Antibody Fv variants against an Actinomycetes phytanoyl-CoA dioxygenase family protein

The starting design was an antibody Fv that sat across a helix and neighbouring loops and strands of its target, a phytanoyl-CoA dioxygenase family protein from Actinomycetes. Nothing here rests on measurement: every structure and every effect on binding was predicted.

Target sequence: MSEPEFTDSAGTPALRAAYDALVGPGRWRPRIGMGSFPIRFPHTGAPGDDGWHVEASFAGPDDGPRLSVRSRGRALLLLVLYTDVGPDDAPTLLRPGSHHEVARLLAPHGDDGADWAELCRRAVPATAHLPEVAATGRAGDVYLVHPFVVHRAQPMGAGARGPRIIAQPPLEPAREHAFDLDDPRSPAERVVCEALGR

Starting design: VH: QLQLQESGPGLVKPSETLTLTCTVSGGSISEGYDAWVWIRQPPGKGLEWIGHIYFFGFSGYNPSLKSRVTVSVDTSKNQFSLKLNSVAATDTALYYCARQGRLDGHRAFDIWGQGTLVTVSS VL: QSALTQPASVSGSPGQSITISCTGTSSGLGERTVVSWYQQHPGKAPELMIYKNSKRASGVSDRFSGSKSGNTASLTISGLQAEDEADYYCSSRAGYFTWVFGGGTKLTVL

Folding the sequences together gives this model.
């Protein structure tokens, strides 16, 4: 999806105001595209990217997925619903609060960040006790998710009536690192500092 | 030494589901950061990466197959499995399981099973 | 389906050196992408030969060497021997969670 489509779906004045509130004015920028549109149909098989995980945000030396405590390359994770998504329509599952443990696990790795698989090996079991929320809603709804939240895809349920269409783009930071942990000015930064006892 | 052994049917009818299991011995699926992988090779053709899974349950798939494929892990049995739905003649292949280990910080398919031939025929 | 291009075949005589190329055909194989190489004898499973562009797997003869320059990786076999006759595959990451093999190269030792 191009910049005009981003403006029409994920760049509305209300959403831009929310990005300013969560991340800070001048701390994010519009994305040129919306990334992939995972489409699921009733009665189809398992989705790709099954299983609980944290979203990687940059490539390491081997082009493999990594993430870092200052969130290099990702200010927020967006979940944009293009269709109505009920309980049987394969809503994304989220573990609210999991971003605290992820922040603690990332901190020792500094700006080089952690290997994605190494992080998930620790973060997924460590957050299994947390409650789950299904990202249900109506077409046009947008979930604004902290970049460290543990989440997963799931298959369509037996009661699904039509296709599910979503987009899961990052909100891009204006700078290389989304968070300034020495001078946190946004809620997204402050929750990381709180997890670290800073 | 870590060893991998594929098991499952050699013949599957069109439109049915293919299920294969890889048994891991001499090591544990739940240790380390390895990915556990399925790769296939149609007769006379090259290798095709199907997908992989980590012990914590995250999986990734070849985009051309992901609507039909599921990889799963059973750490209590030290096994991982492939399920491929709605098979057709073009799914006839030698199926390998493999470990994608970390060697000097980089991933490679360092341990392979012997392969099992699956023929899709009516 | 392969984003990695290999010659279909190469040949050489015993004692010679040969090189097998592996070239990316898309933005998925860039200068940062890391390549591994596999040898497959007829009727056998593939075996890892080279990882991280140039590192030999355990037990692999120093006659095998790998390199990468830009969008092209190379496997070089020096002192060619009859047992080197096999199919050779390169592989690389195609995305964070996806991998691809090259189409394979049949090496014939004459």
């Amino acid at each position: 999806m191009s910049e005009p489509e981003f403006t029409d779906s994920a760049g509305t004045p209300a959403l831009r105001a929310a990005y300013d509130a969560l991340v800070g004015p001048g701390r994010w920028r519009p994305r040129i595209g919306m990334g992939s549109f995972p489409i699921r149909f009733p009665h189809t098989g398992a989705p790709g990217d099954d299983g609980w995980h944290v979203e990687a945000s940059f490539a390491g030396p081997d082009d493999g997925p990594r993430l870092s405590v200052r969130s290099r390359g990702r200010a927020l994770l967006l979940l944009v619903l293009y269709t109505d998504v009920g309980p049987d329509d394969a809503p994304t599952l989220l573990r609210p609060g999991s971003h605290h443990e992820v922040a603690r696990l990332l901190a020792p790795h500094g700006d080089d960040g952690a290997d994605w698989a190494e992080l998930c090996r620790r973060a997924v079991p460590a957050t299994a006790h947390l409650p789950e929320v299904a990202a249900t809603g109506r077409a046009g709804d947008v979930y604004l998710v902290h970049p460290f939240v543990v989440h997963r895809a799931q298959p369509m349920g037996a009661g699904a009536r039509g296709p599910r269409i979503i987009a899961q783009p990052p909100l891009e930071p204006a700078r290389e690192h989304a968070f300034d942990l020495d001078d946190p000015r946004s809620p997204a930064e402050r929750v990381v500092c709180e997890a670290l006892g800073r | 030494q870590l060893q991998l052994q594929e098991s499952g049917p050699g013949l599957v009818k069109p439109s049915e589901t293919l299920t294969l299991t890889c048994t891991v011995s001499g090591g544990s699926i739940s240790e380390g950061y390895d990915a556990w992988v399925w790769i296939r090779q149609p007769p006379g053709k090259g290798l095709e990466w199907i997908g992989h899974i980590y012990f914590f349950g995250f999986s990734g798939y070849n985009p051309s197959l992901k609507s039909r494929v599921t990889v799963s892990v059973d750490t209590s049995k030290n096994q991982f499995s492939l399920k491929l739905n709605s098979v057709a003649a073009t799914d006839t292949a030698l199926y390998y399981c493999a470990r994608q280990g970390r060697l000097d910080g980089h991933r490679a398919f360092d341990i392979w099973g012997q392969g099992t031939l699956v023929t899709v025929s009516s | 389906q392969s984003a990695l291009t290999q010659p279909a075949s190469v040949s050489g005589s015993p004692g010679q050196s040969i090189t097998i190329s592996c070239t990316g055909t898309s933005s998925g194989l860039g200068e940062r992408t890391v390549v591994s190489w596999y040898q497959q004898h007829p009727g056998k499973a593939p075996e890892l030969m080279i990882y991280k562009n140039s590192k030999r797997a355990s037990g692999v003869s120093d006659r095998f060497s790998g390199s990468k320059s830009g969008n092209t990786a190379s496997l070089t076999i020096s002192g060619l021997q009859a047992e080197d006759e096999a199919d050779y595959y390169c592989s690389s990451r195609a995305g964070y969670f996806t991998w691809v093999f090259g189409g394979g190269t049949k090496l014939t030792v004459l």

Binder residues carry the prefix H: for the heavy chain or L: for the light chain, and target residues carry none. Numbering is sequential along each chain and follows no antibody scheme.

CDR-H2 laid aromatic rings against the target helix: H:Y54 on W116 and A117, H:F55 on R121, and H:F56 on W116, C120 and R121. H:F58 lay against D49, H53 and W116, while H:S59 hydrogen-bonded with D50, backbone to backbone. In CDR-H1, the backbone of H:G32 hydrogen-bonded to R121, and H:Y33 rested on E118 and R121. From CDR-H3, H:R102 formed a salt bridge with D115.

The light chain mainly held the stretch from F58 to P65. L:R32 and L:R93 formed salt bridges with D63 and D62 respectively, and L:T33 hydrogen-bonded to D63. L:Y96 lay along this stretch, and L:F97 touched P65 and W116. Each round was built on the working design, the best so far, and compared with it.

1. Under L:Y96H, predicted binding to the target was far worse. The CDR-L3 tyrosine had hydrogen-bonded to the backbone of F58 and A59 and rested against A59, G64 and P65. The variant could not be placed reliably, so the histidine's contacts were unknown. Its smaller, more polar ring plausibly covered these strand residues less well. The starting design remained the working design.

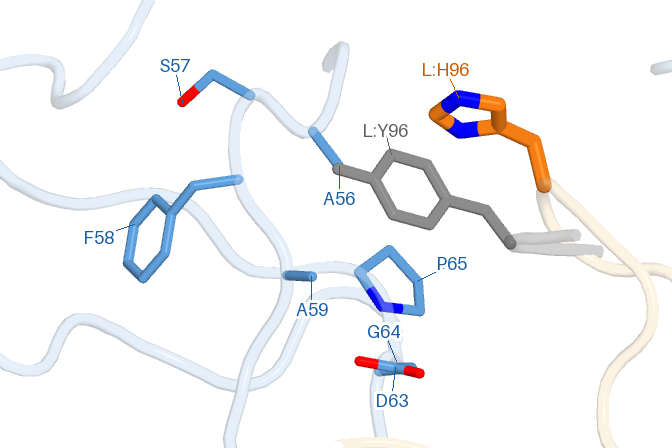
L:Y96H is laid onto the earlier pose near F58, A59, G64 and P65, with the old side chain gray, the new one orange and target residues blue. Dashes in these pictures mark polar contacts in a single prediction; the discussion ignores those that don't recur across predictions.

2. L:Y96G on the target: a large predicted impairment. Glycine left no side chain to reach the backbone of F58 and A59 or to cover G64 and P65, and again no trustworthy pose emerged. It may also have made CDR-L3 more flexible. Together with round 1, this suggested that the position needed a large side chain, and the tyrosine stayed.

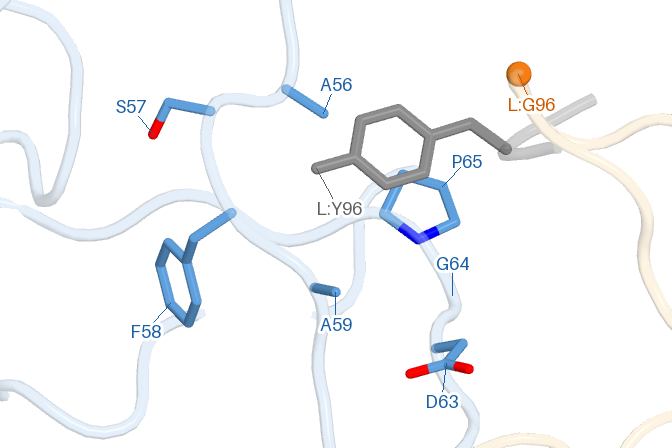
L:Y96G is overlaid on the earlier pose beside target residues F58, A59, G64 and P65.

3. The computed effect of H:G57T was a sharp reduction in target engagement. This CDR-H2 glycine had only grazed D50 and G51, and the threonine variant had no dependable pose. Glycine fits tight spaces and allows backbone angles that a β-branched residue resists, so the mutation may have disturbed the loop carrying H:F56 and H:F58. It was dropped.

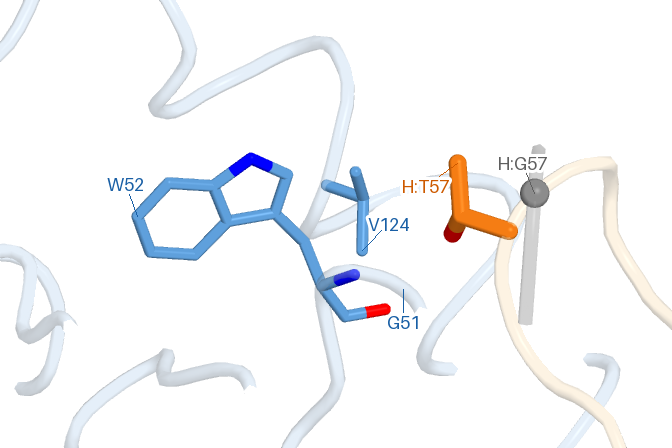
H:G57T is laid onto the earlier pose with target residues G51, W52 and V124.

4. H:F55H+H:G60S was a predicted improvement on the working design. Both positions lay in CDR-H2. The phenylalanine had leaned on R121, which the histidine only brushed. The serine made light contact with D49, where glycine had had no steady partner, and H:Y33 gained contact with A117. A small hydroxyl group may suit the edge of an acidic loop, but this round could not separate the two mutations. Both were carried forward.

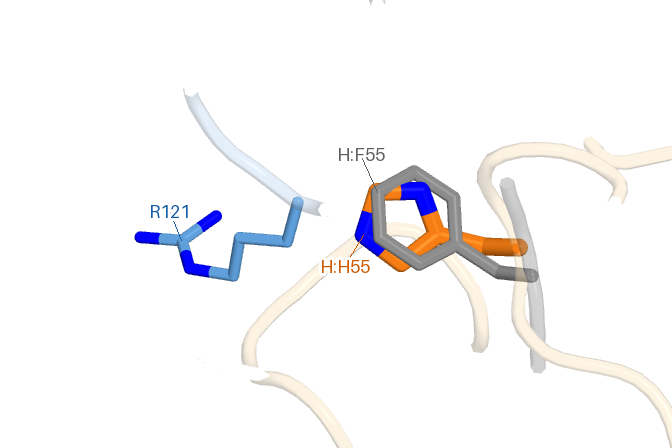
H:F55H is shown beside target residue R121.

5. The H:G57Q variant's predicted affinity for the target decreased greatly. The glycine had sat lightly against D50 and G51, and with glutamine the complex could not be modelled with confidence. Glutamine has no β-branch, so branching alone could not account for both this round and round 3. A need for glycine's small size or backbone freedom fitted better. The working design was unchanged.

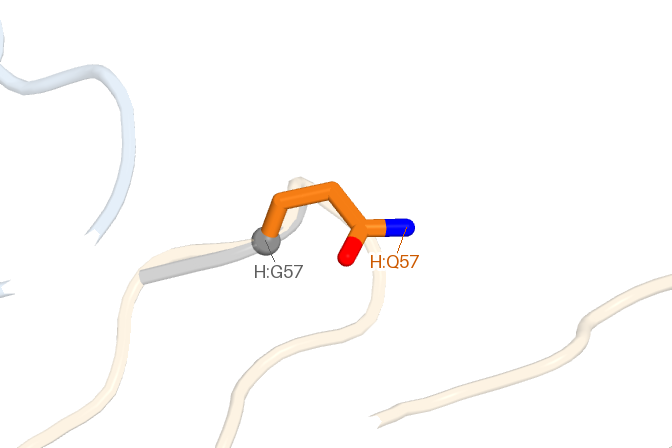
H:G57Q is overlaid on the earlier pose, with no target residue near enough to be drawn.

6. As for H:G57I, the binder was predicted to end up binding far worse. Once more, the glycine's faint contact with D50 and G51 gave way to an uncertain pose. Small polar, long polar and hydrophobic replacements had now all fared badly, which pointed to geometry as the constraint. A residue can matter greatly while hardly touching the target, and the glycine was kept.

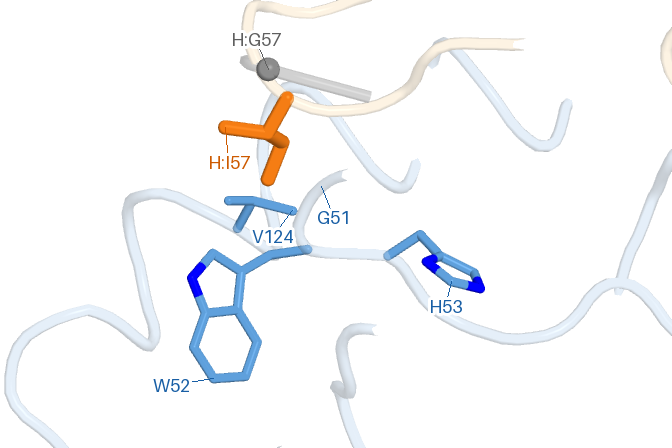
H:G57I is laid onto the earlier pose among target residues G51, W52, H53 and V124.

7. Under H:S59L, modelled binding was much worse. The leucine rested against D50, but the backbone hydrogen bond that the serine had shared with that residue was gone. A side chain can influence a bond in which it takes no part: here a bulky nonpolar group beside an acidic loop probably displaced the main chain of CDR-H2. The serine stayed.

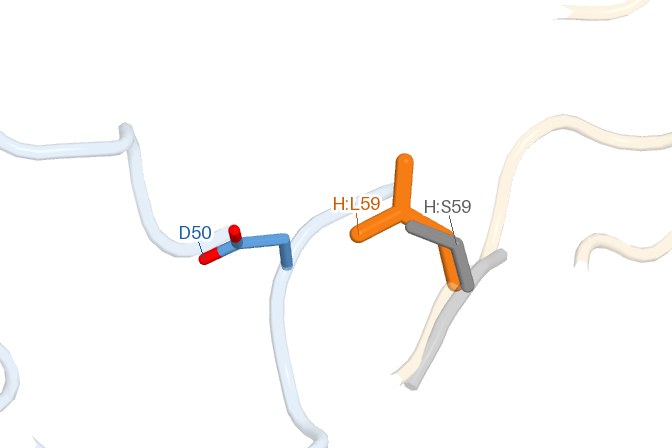
H:S59L is shown next to target residue D50.

8. L:Y96W on the target: a predicted improvement. In the working design, the tyrosine had hydrogen-bonded to the A59 backbone and touched A59, G64 and P65. Tryptophan gave up that bond but kept G64 and P65 and spread onto A56, S57 and F58. Read alongside the histidine and glycine variants, this suggested that broad aromatic coverage of the strands was worth more than the hydroxyl. L:W96 joined the working design.

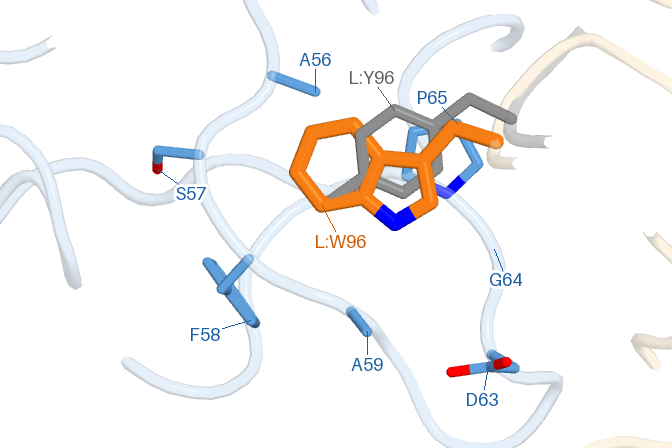
L:Y96W is shown with target residues A56 to A59 and D63 to P65.

9. The predicted effect of H:F58R+H:H106K was greatly reduced engagement. In CDR-H2, the phenylalanine had lain against D49, D50, H53 and W116. Arginine kept most of these neighbours and added hydrogen bonds to H53 and the D49 backbone. In CDR-H3, lysine touched D62 as histidine had. Elsewhere, H:F56 lost contact with W116 and L:W96 with G64. The new hydrogen bonds apparently did not repay the disturbed aromatic packing, although neither mutation could be blamed alone. Both were discarded.

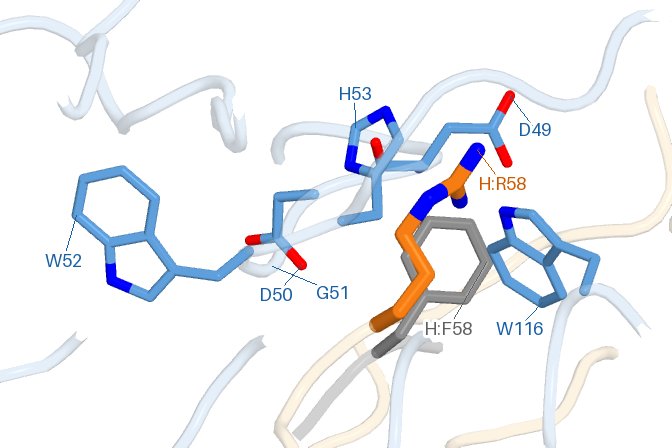
H:F58R is shown with target residues D49 to H53 and W116.

10. H:Y33D was computed to be an improvement on the working design. The CDR-H1 tyrosine had covered A117, E118 and R121 on the helix. Aspartate kept only the packing against A117 and placed its negative charge near D115 and E118, which would normally be unfavourable. These local contacts did not explain the gain. H:R102 did acquire a salt bridge with D62, so removing the large ring may have let CDR-H3 settle differently. H:D33 was carried forward.

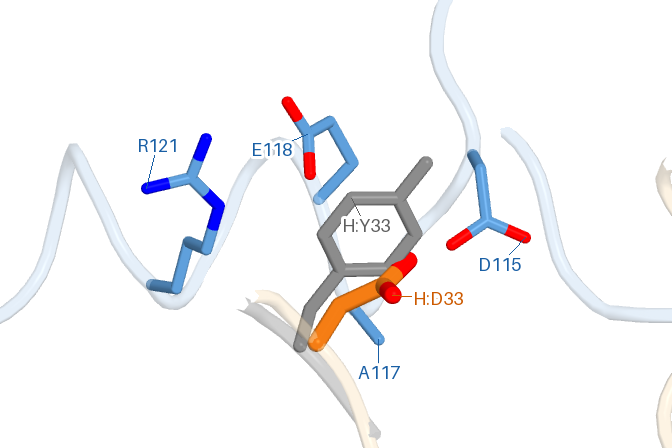
H:Y33D is shown near target residues D115, A117, E118 and R121.

11. The H:S59T variant's predicted affinity was roughly maintained. Threonine preserved the backbone hydrogen bond with D50 and formed another with the backbone of D49, to no clear benefit. Unlike leucine, this small hydroxyl-bearing residue seemed compatible with the main-chain pairing. The working design kept its serine.

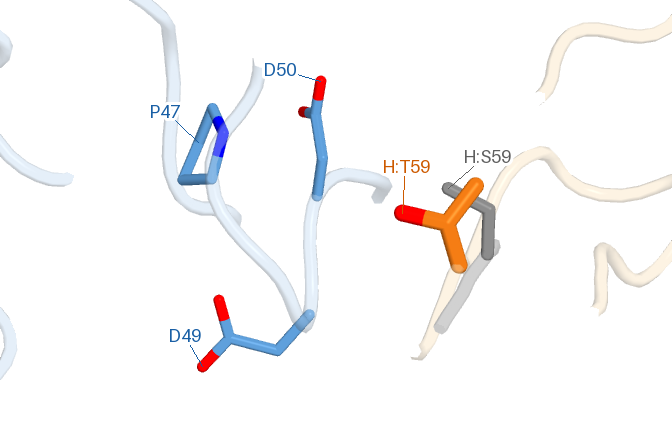
H:S59T is shown beside target residues P47, D49 and D50.

12. As for H:H55F, the binder was expected to bind about as well as before. The restored phenylalanine pressed on R121 and P125, whereas histidine had scarcely reached R121, yet the added contact brought no evident gain. This reversal hinted that H:G60S had supplied the benefit in round 4, though other positions had changed since then. H:H55 was retained.

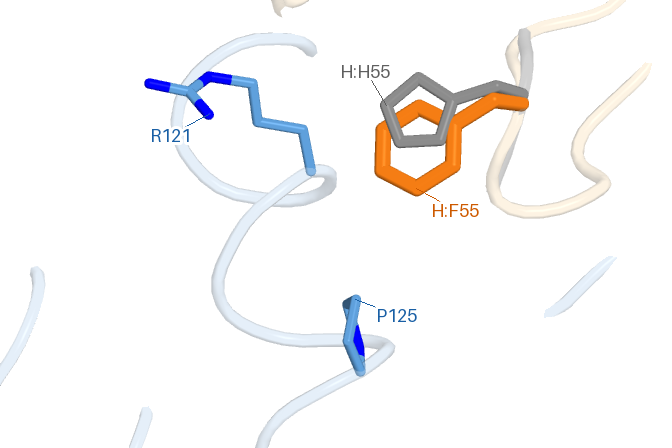
H:H55F is shown with target residues R121 and P125.

13. Under H:Y54D+H:G105Y, predicted binding was far worse. The CDR-H2 tyrosine had rested on W116 and A117, and the CDR-H3 glycine had just reached D62. No reliable pose was found for the variant. Putting a charge against the nonpolar helix patch could have been costly, as could crowding CDR-H3 with a large ring, but the two effects could not be told apart. Neither mutation was kept.

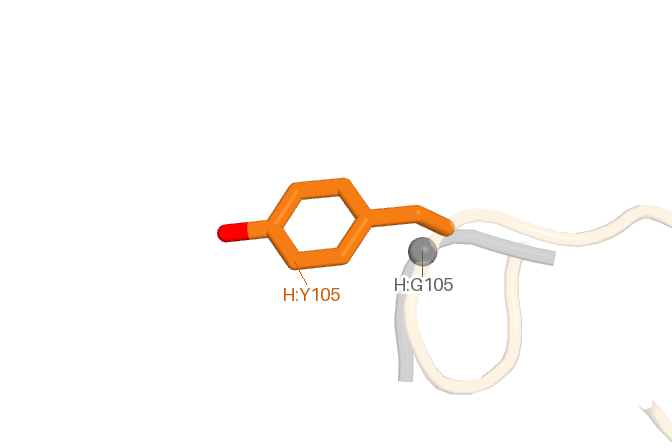
H:G105Y is laid onto the earlier pose, with no target residue close enough to appear.

14. H:S59D+H:R102F on the target: a predicted impairment. The aspartate hydrogen-bonded to the backbone of D49 and D50 but brought a like charge close to D50. The phenylalanine touched D115 without replacing the arginine's salt bridges to D62 and D115, although H:R107 now paired with D115. Both mutations made the binder more negative against an acidic surface, a plausible cause that could not be assigned to either alone. The working design stood.

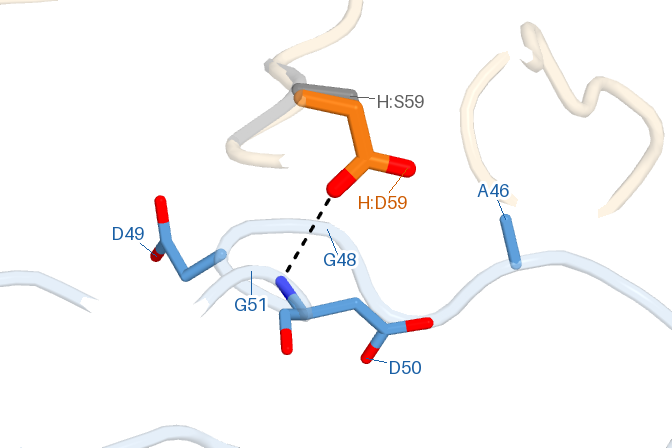
H:S59D is shown with target residues A46 and G48 to G51.

The best design overall was the one formed in round 10, carrying H:Y33D+H:F55H+H:G60S+L:Y96W. It was predicted to bind far better than the start, and its interface was modelled with confidence.

Final design: VH: QLQLQESGPGLVKPSETLTLTCTVSGGSISEGDDAWVWIRQPPGKGLEWIGHIYHFGFSSYNPSLKSRVTVSVDTSKNQFSLKLNSVAATDTALYYCARQGRLDGHRAFDIWGQGTLVTVSS VL: QSALTQPASVSGSPGQSITISCTGTSSGLGERTVVSWYQQHPGKAPELMIYKNSKRASGVSDRFSGSKSGNTASLTISGLQAEDEADYYCSSRAGWFTWVFGGGTKLTVL

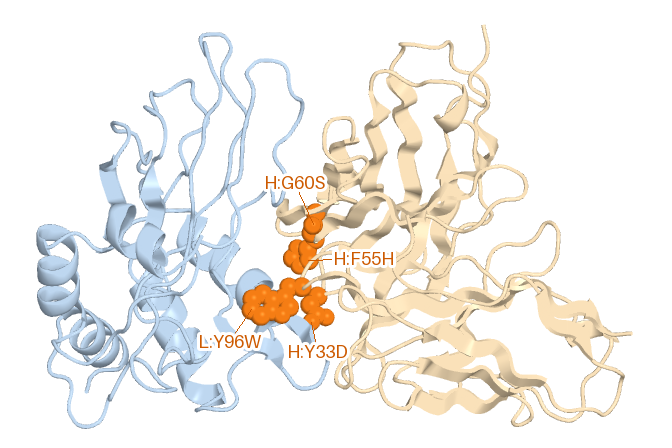
The whole final complex is shown with the target pale blue, the binder pale orange and the side chains that differ from the start as orange spheres.

Against this target, the predictions favoured an aromatic core bordered by polar contacts. In the final model, H:Y54, H:F56, H:F58 and L:F97 gathered around W116, while the surface formed by A56 to A59, G64 and P65 was best served by a large ring, L:W96. The acidic residues D62, D63 and D115 were met by L:R32, L:R93 and H:R102, though none of these arginines was tested alone. Along the loop from D49 to G51, small residues were favoured: glycine at H:57, serine or threonine at H:59, and probably serine at H:60, which hydrogen-bonded to D49 in the final model. H:55 accepted histidine or phenylalanine, and H:33 did better with aspartate than tyrosine, for uncertain reasons.

The predictions argued against shrinking L:96, giving H:57 a side chain, or placing a bulky nonpolar residue at H:59. On the weaker evidence of paired mutations, they also argued against putting charges in the aromatic core or removing the positive charge at H:102.